Mutational analysis of a nanobody against a TTHB210-like domain

The starting design was a nanobody modelled against a TTHB210-like domain-containing protein from Hyphomicrobiales, lying across several target loops and a short stretch of strand. All structures here were predicted, and each verdict on binding came from computed assessment of their interfaces, not from measurement.

Target sequence: MNRQLAAASLLVILTASVVEAQTSPAPSGPPPRGFKRVSDLVKIPRFLPGLGALYVRPETLPVGPFLAYDRRGRRVSTIYMIPVEDIGNRKKFDLAGFAGRNDHVSIYFNEGHPGVEMPHYHVVIWHVNKAGEARVAK

Starting nanobody: QWQLVESGGGLVQAGGSLRLSCTASGFTVSDYAMGWYRQTAGNEREWVAMIFTDGETEYADSVKGRFTISRDNAKNTVYLQMNSLKPEDTAVYYCAAWEFSRSWRWHWGQGTPVTVSS

This is the structural model for those sequences.
Amino acid sequence: MNRQLAAASLLVILTASVVEAQTSPAPSGPPPRGFKRVSDLVKIPRFLPGLGALYVRPETLPVGPFLAYDRRGRRVSTIYMIPVEDIGNRKKFDLAGFAGRNDHVSIYFNEGHPGVEMPHYHVVIWHVNKAGEARVAK
Amino acid sequence: QWQLVESGGGLVQAGGSLRLSCTASGFTVSDYAMGWYRQTAGNEREWVAMIFTDGETEYADSVKGRFTISRDNAKNTVYLQMNSLKPEDTAVYYCAAWEFSRSWRWHWGQGTPVTVSS
């Protein structure tokens, strides 16, 4: 018995595997209708390390959703930017759900940046696994 | 304490060239995305150029082909070579470091003024 069996996994580690066991969660292709590149609306770089290339429907600013793509045009996350003041005021948010893979969520504070200058939280819904965050780290 | 110090600005005639320098202390420039922004009176800062940790570069459309960002890791310095300057390039130029770890914020220098006369 055996496993030639075996080994697969990580090998890729393991890989072969991992190839088959890990799927690219976001489809390639242009953003849906109505989404504009954030760098066309605000004078920022087209790619932001840690976030990716961002697209948004302008009427949803500042909250989003922002669609984030890696350098190969593959969607890696969907981001909402929730102002701290709204949290402090106990505002209710009904955020759109997503078809397709949703692997994990990261939530972290930002004091403000070009495009969303008040203190806010990023709520990042990742469509890739934890290792896949690296696709936008640089 | 992160510090960024720009130099090399000045007055130049249209069609001319300048090289801006930005020397960093408190961190290593190759560990972060580094960039240049510029600002004219009454307007928001606008992004000009960026060099990423892997050495890839990106430029605003208004300067592409005329400006080149580069980095000298031994001197912990980032440069902006500005060629074929136009009067509309007149601005205060700021060096910026993009810290994307926990808080994702820009760190700014004090700026160096560039005036392009016609």

Numbering runs sequentially along each chain, not by an antibody scheme. The nanobody's framework Trp47 paired its backbone with target Lys43 and lay against target Ile44 and Pro45, while nanobody Glu58 and Asp61 formed salt bridges with target Arg46. Phe52 of CDR2 and Trp98 and Phe100 of CDR3 gathered around target Pro49. Each mutant was made from, and compared with, the best nanobody so far, called the template.

The first mutant was F52D+T53Y+W104K. Phe52 had covered target Pro49, Thr53 had grazed target Lys138, and Trp104 had contacted target Gly50, Leu51, Tyr108 and His122. The combination was predicted to be strongly deleterious. No reliable pose emerged, perhaps because charges had replaced two packing rings.

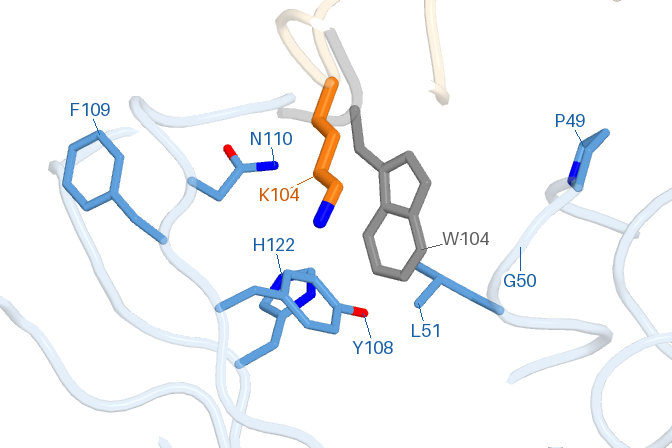
W104K, laid onto the template's pose, near target Gly50, Leu51 and Tyr108, with the old side chain gray, the new orange and target residues blue. The close-ups each come from a single predicted structure, whose polar contacts are dashed; the discussion ignores those that don't recur across predictions.

E58Y+W104V altered the same tryptophan and the glutamate paired with target Arg46. A strongly deleterious effect was predicted. The nanobody could not be placed with confidence, and the lost salt bridge, the smaller residue at 104 or both could have been responsible.

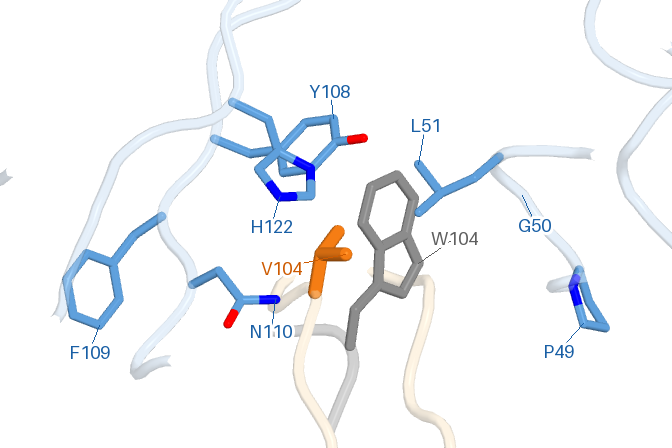
W104V beside target Gly50, Leu51, Tyr108 and His122.

W106L shortened a CDR3 side chain that rested on target Pro45 and Pro114. It was predicted to be strongly beneficial, and this mutant became the template. Leu106 only brushed Pro114, but nanobody Trp98 and Ser103 gained packing on target Pro45 and Tyr108, respectively. A hydrogen bond to the target Pro49 backbone passed from nanobody Trp98 to Trp104, and Glu58 lost some contact with target Arg46. Removing the bulky ring probably let neighboring residues settle.

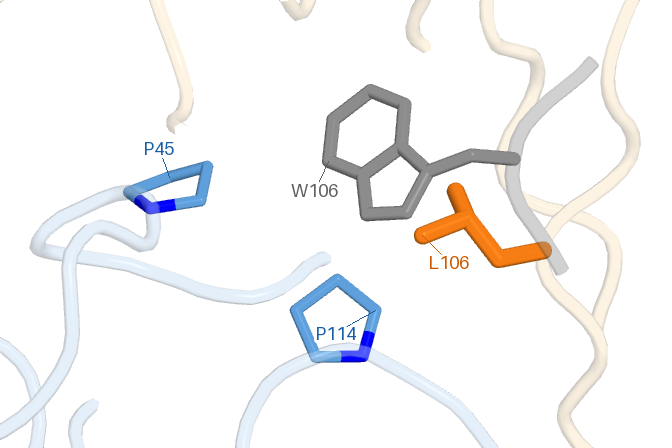
W106L beside target Pro45 and Pro114.

F52E+T53Y changed CDR2, where Phe52 touched target Pro49 and Arg71, and Thr53 touched target Lys138. The pair was predicted to be strongly deleterious, with no dependable pose. Loss of aromatic packing on proline was a plausible cause, though the larger Tyr53 could also have interfered.

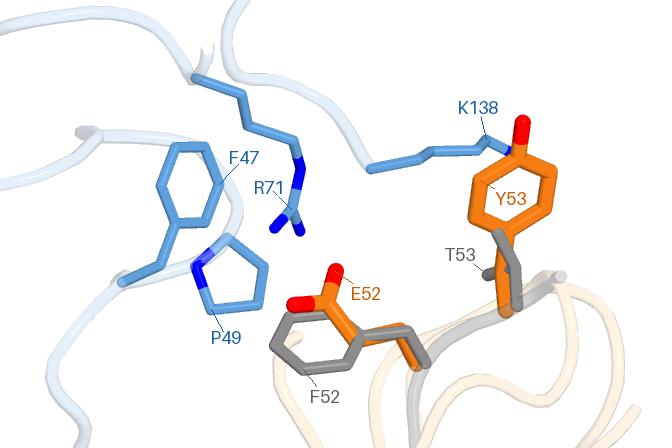
F52E+T53Y, laid onto the template's pose, near target Pro49, Arg71 and Lys138.

T53Y+W104K replaced that threonine together with Trp104, whose contacts now extended to target Leu48 and His113. The prediction was strongly deleterious, and the pose was uncertain even with Phe52 intact. Lysine may have suited the largely nonpolar patch poorly, although its effect was not isolated.

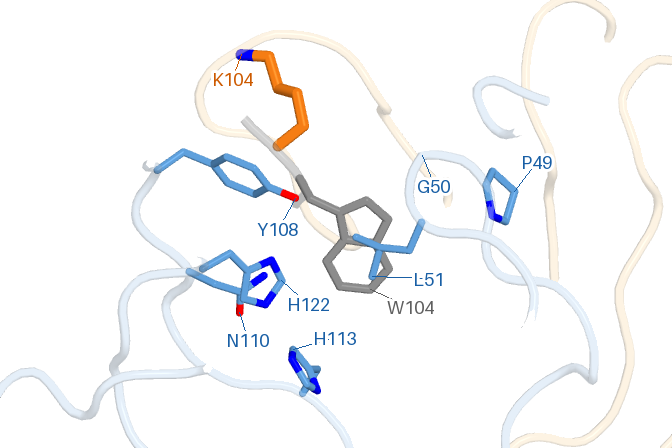
W104K among target Leu51, Tyr108, His113 and His122.

L106K put a charge where leucine lightly touched target Pro114. This single mutation was predicted to be strongly deleterious. No convincing complex formed, possibly because lysine would have to shed water beside the target's prolines without a compensating partner.

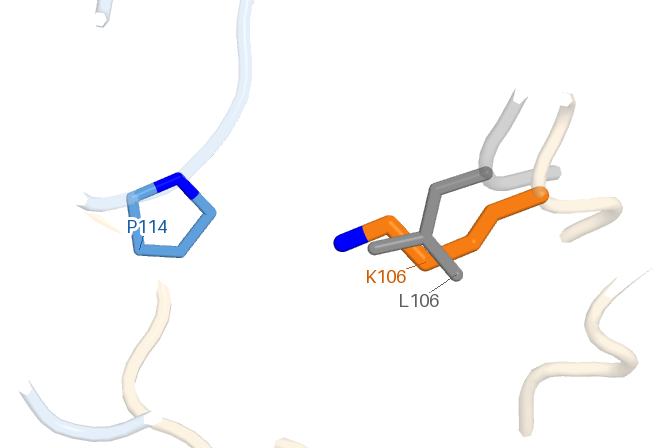
L106K beside target Pro114.

In A33L+W104G+R105N, the residues replaced were Ala33, against target Pro49, the broadly packed Trp104, and Arg105, salt-bridged to target Glu111. Together the mutations were predicted to be strongly deleterious. Without a reliable pose, crowding, added loop flexibility and lost contacts all remained possible explanations.

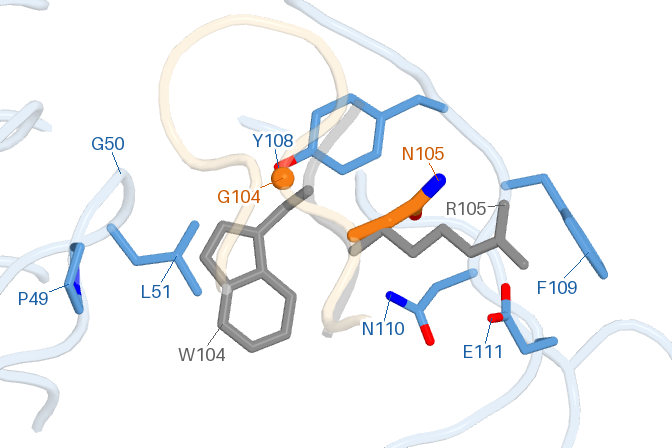
W104G+R105N, laid onto the template's pose, near target Tyr108, Asn110 and Glu111.

F52E+F100Y+W104P changed three aromatic residues around target Pro49, of which Phe100 also touched target Gly50 and Ala137. The predicted effect was strongly deleterious. The pose shifted: Glu52 met target Pro45 and Arg46, Tyr100 moved onto target Leu48 and Leu51, and Pro104 touched target Tyr108. Nanobody Ala33 left target Pro49, suggesting that the new contacts came at the expense of the original fit.

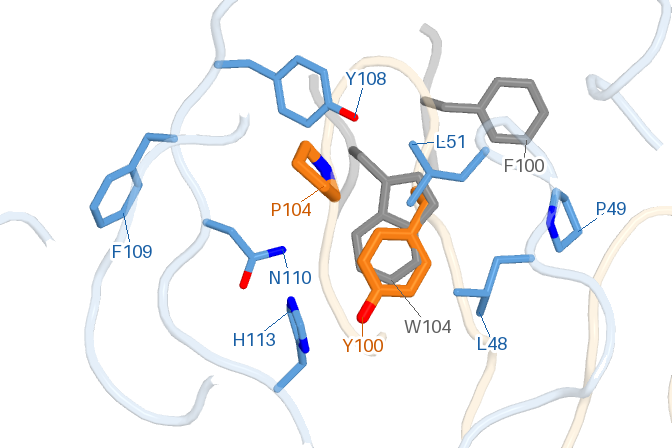
F100Y+W104P among target Leu48, Pro49, Leu51 and Tyr108.

F100S+W104P replaced the two CDR3 rings flanking target Gly50 and retained Phe52. Predicted to be beneficial, it became the template. Ser100 kept contact with target Pro49 and hydrogen-bonded to the target Ala137 backbone. Pro104 lay against target Gly50 and Tyr108, preserving a backbone hydrogen bond to target Asn110, while framework Glu44 gained contacts with target Pro114 and Gly115. A new polar bond and a stiffer loop may have outweighed the lost bulk.

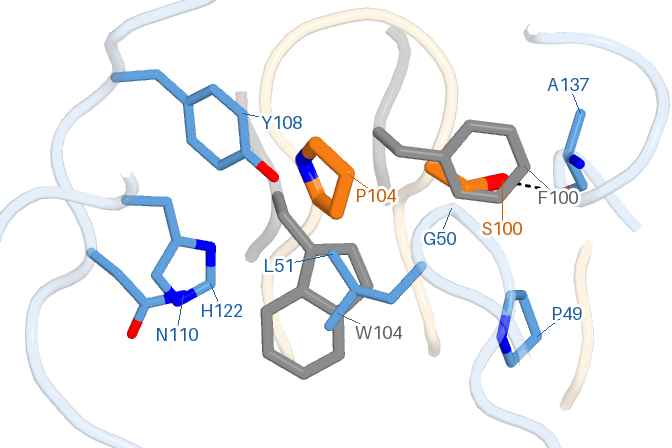
F100S+W104P near target Pro49, Gly50, Tyr108 and Ala137.

R105Y exchanged the arginine paired with target Glu111 for a neutral ring. It was predicted to be deleterious. Tyr105 found no lasting partner, and framework Trp108 lost contact with target Pro114, suggesting that the salt bridge helped hold this side of the interface.

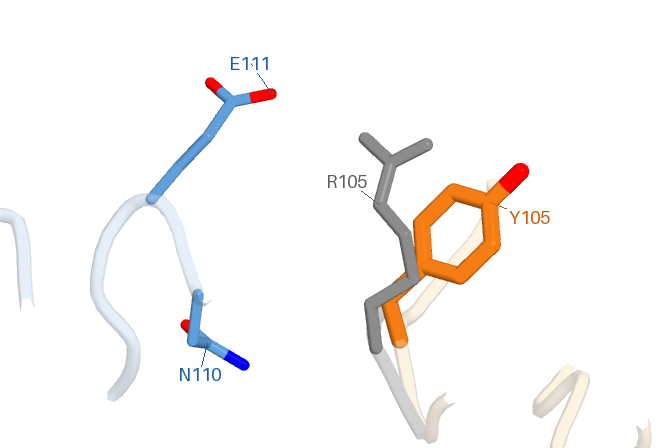
R105Y beside target Asn110 and Glu111.

S100F restored phenylalanine where serine bonded to the target Ala137 backbone. The reversion was predicted to be deleterious. Phe100 touched target Gly50 and Ala137 but could not supply that bond, and nanobody Pro104 lost its bond to target Asn110. With proline at 104, a small hydroxyl-bearing residue apparently fitted better.

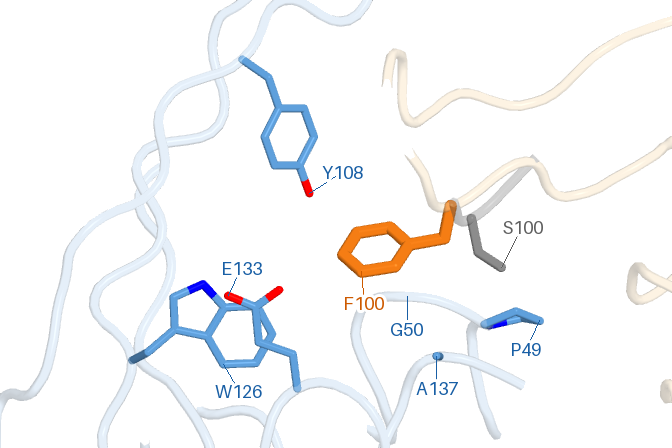
S100F near target Pro49, Gly50 and Ala137.

S101D+P104K changed a serine with no regular target partner and the proline against target Gly50 and Tyr108. A deleterious effect was predicted. Asp101 remained unengaged, while Lys104 kept only the Tyr108 contact, which nanobody Ser103 lost. Releasing proline's backbone constraint may have loosened the loop.

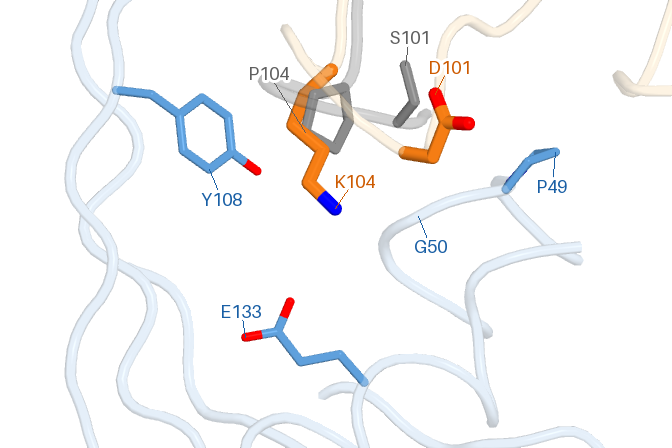
S101D+P104K near target Gly50, Tyr108 and Glu133.

F52H+E58L+P104E altered the residues contacting target Phe47 and Pro49, Arg46, and Gly50 and Tyr108, respectively. The set was predicted to be strongly deleterious and gave no trustworthy pose. Disturbing two packing sites and a salt bridge at once probably left too little support.

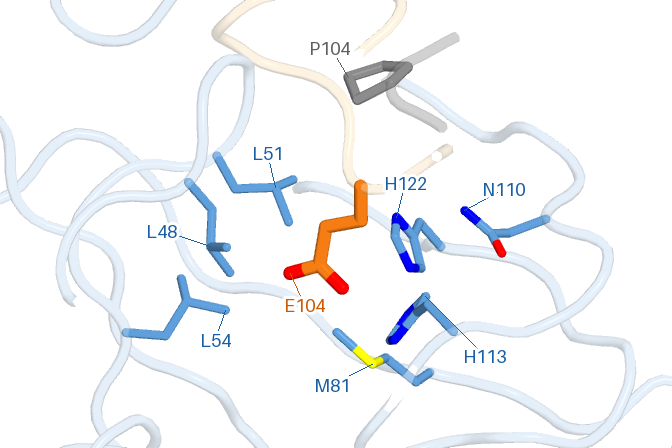
P104E, laid onto the template's pose, near target Leu48, Leu51, Asn110 and His122.

Y59G+S100T+S103R replaced Tyr59, whose backbone bonded to target Arg46, Ser100, bonded to target Ala137, and Ser103, against target Tyr108. The mutant was predicted to be beneficial and became the template. Gly59 scarcely reached Arg46, and Thr100 preserved serine's contacts. Arg103 still touched target Tyr108 and added a hydrogen bond to the target Phe109 backbone and a salt bridge with target Glu111. These additions offered a plausible explanation, but no mutation was tested alone.

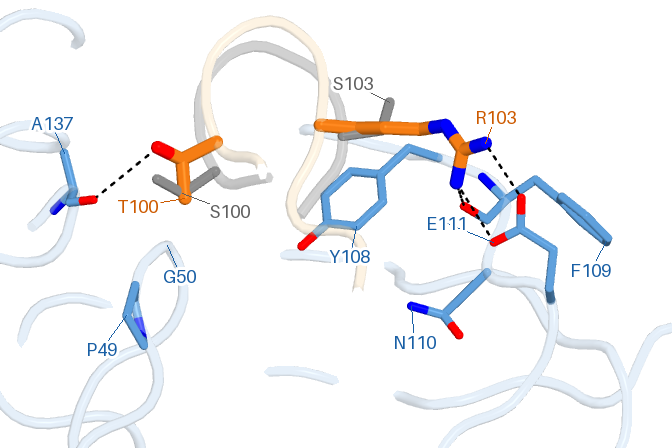
S100T+S103R near target Tyr108, Phe109, Glu111 and Ala137.

T100F+P104K changed the threonine contacting target Pro49 and Ala137 and the proline contacting target Gly50, Leu51 and Tyr108. It was predicted to be strongly deleterious. Phe100 lay against target Ala137 and Lys138, and Lys104 kept Tyr108 while pairing with target Glu133. That salt bridge apparently could not repay the lost hydrogen bond and loop packing.

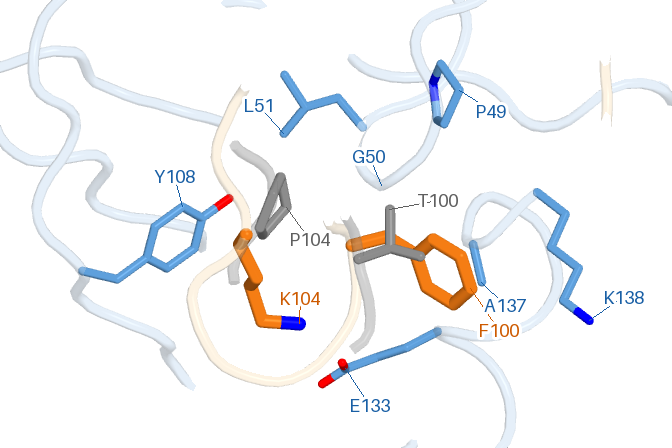
T100F+P104K near target Tyr108, Glu133, Ala137 and Lys138.

R103H replaced the arginine engaging target Tyr108, Phe109 and Glu111. The mutation was predicted to be neutral, and the template was retained. His103 kept only the packing on Tyr108, suggesting that arginine's polar contacts added little.

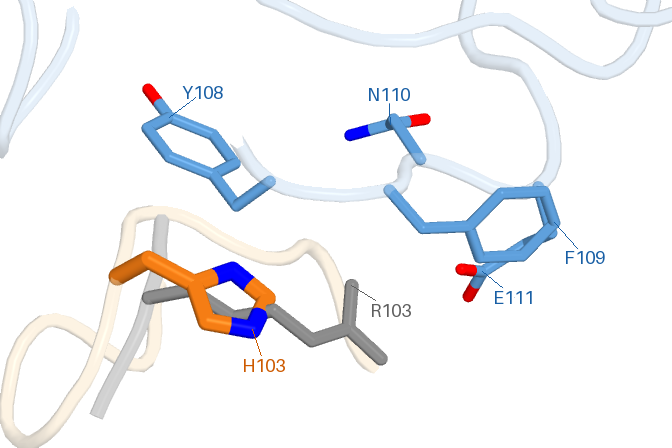
R103H beside target Tyr108, Phe109 and Glu111.

The best design overall carried Y59G+F100T+S103R+W104P+W106L relative to the start, a combination predicted to be strongly beneficial, with a confidently modelled interface.

Final nanobody: QWQLVESGGGLVQAGGSLRLSCTASGFTVSDYAMGWYRQTAGNEREWVAMIFTDGETEGADSVKGRFTISRDNAKNTVYLQMNSLKPEDTAVYYCAAWETSRRPRLHWGQGTPVTVSS

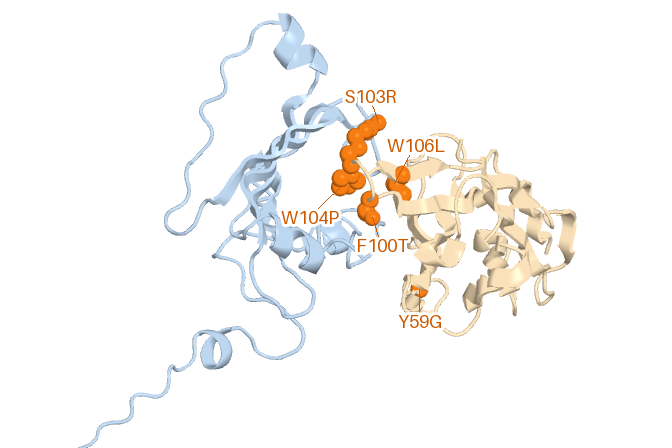
The final complex, with the target pale blue, the nanobody pale orange and side chains differing from the start as orange spheres.

For this target, the predictions favored nonpolar cover for its loop prolines: nanobody Ala33, Trp47, Met50, Phe52 and Trp98 around target Pro45 and Pro49, and nanobody Tyr37 and Trp108 on target Pro114. In CDR3, single mutations supported leucine over tryptophan or lysine at 106, arginine at 105 to pair with target Glu111, and serine over phenylalanine at 100, where threonine made the same bond to target Ala137. Arginine and histidine served about equally at nanobody position 103. Evidence for nanobody Pro104 against target Tyr108, and Glu58 opposite target Arg46, came only from combinations. The predictions disfavored every mutant that replaced Phe52 or placed a charge at 104, making both changes worth avoiding, although neither was tested alone.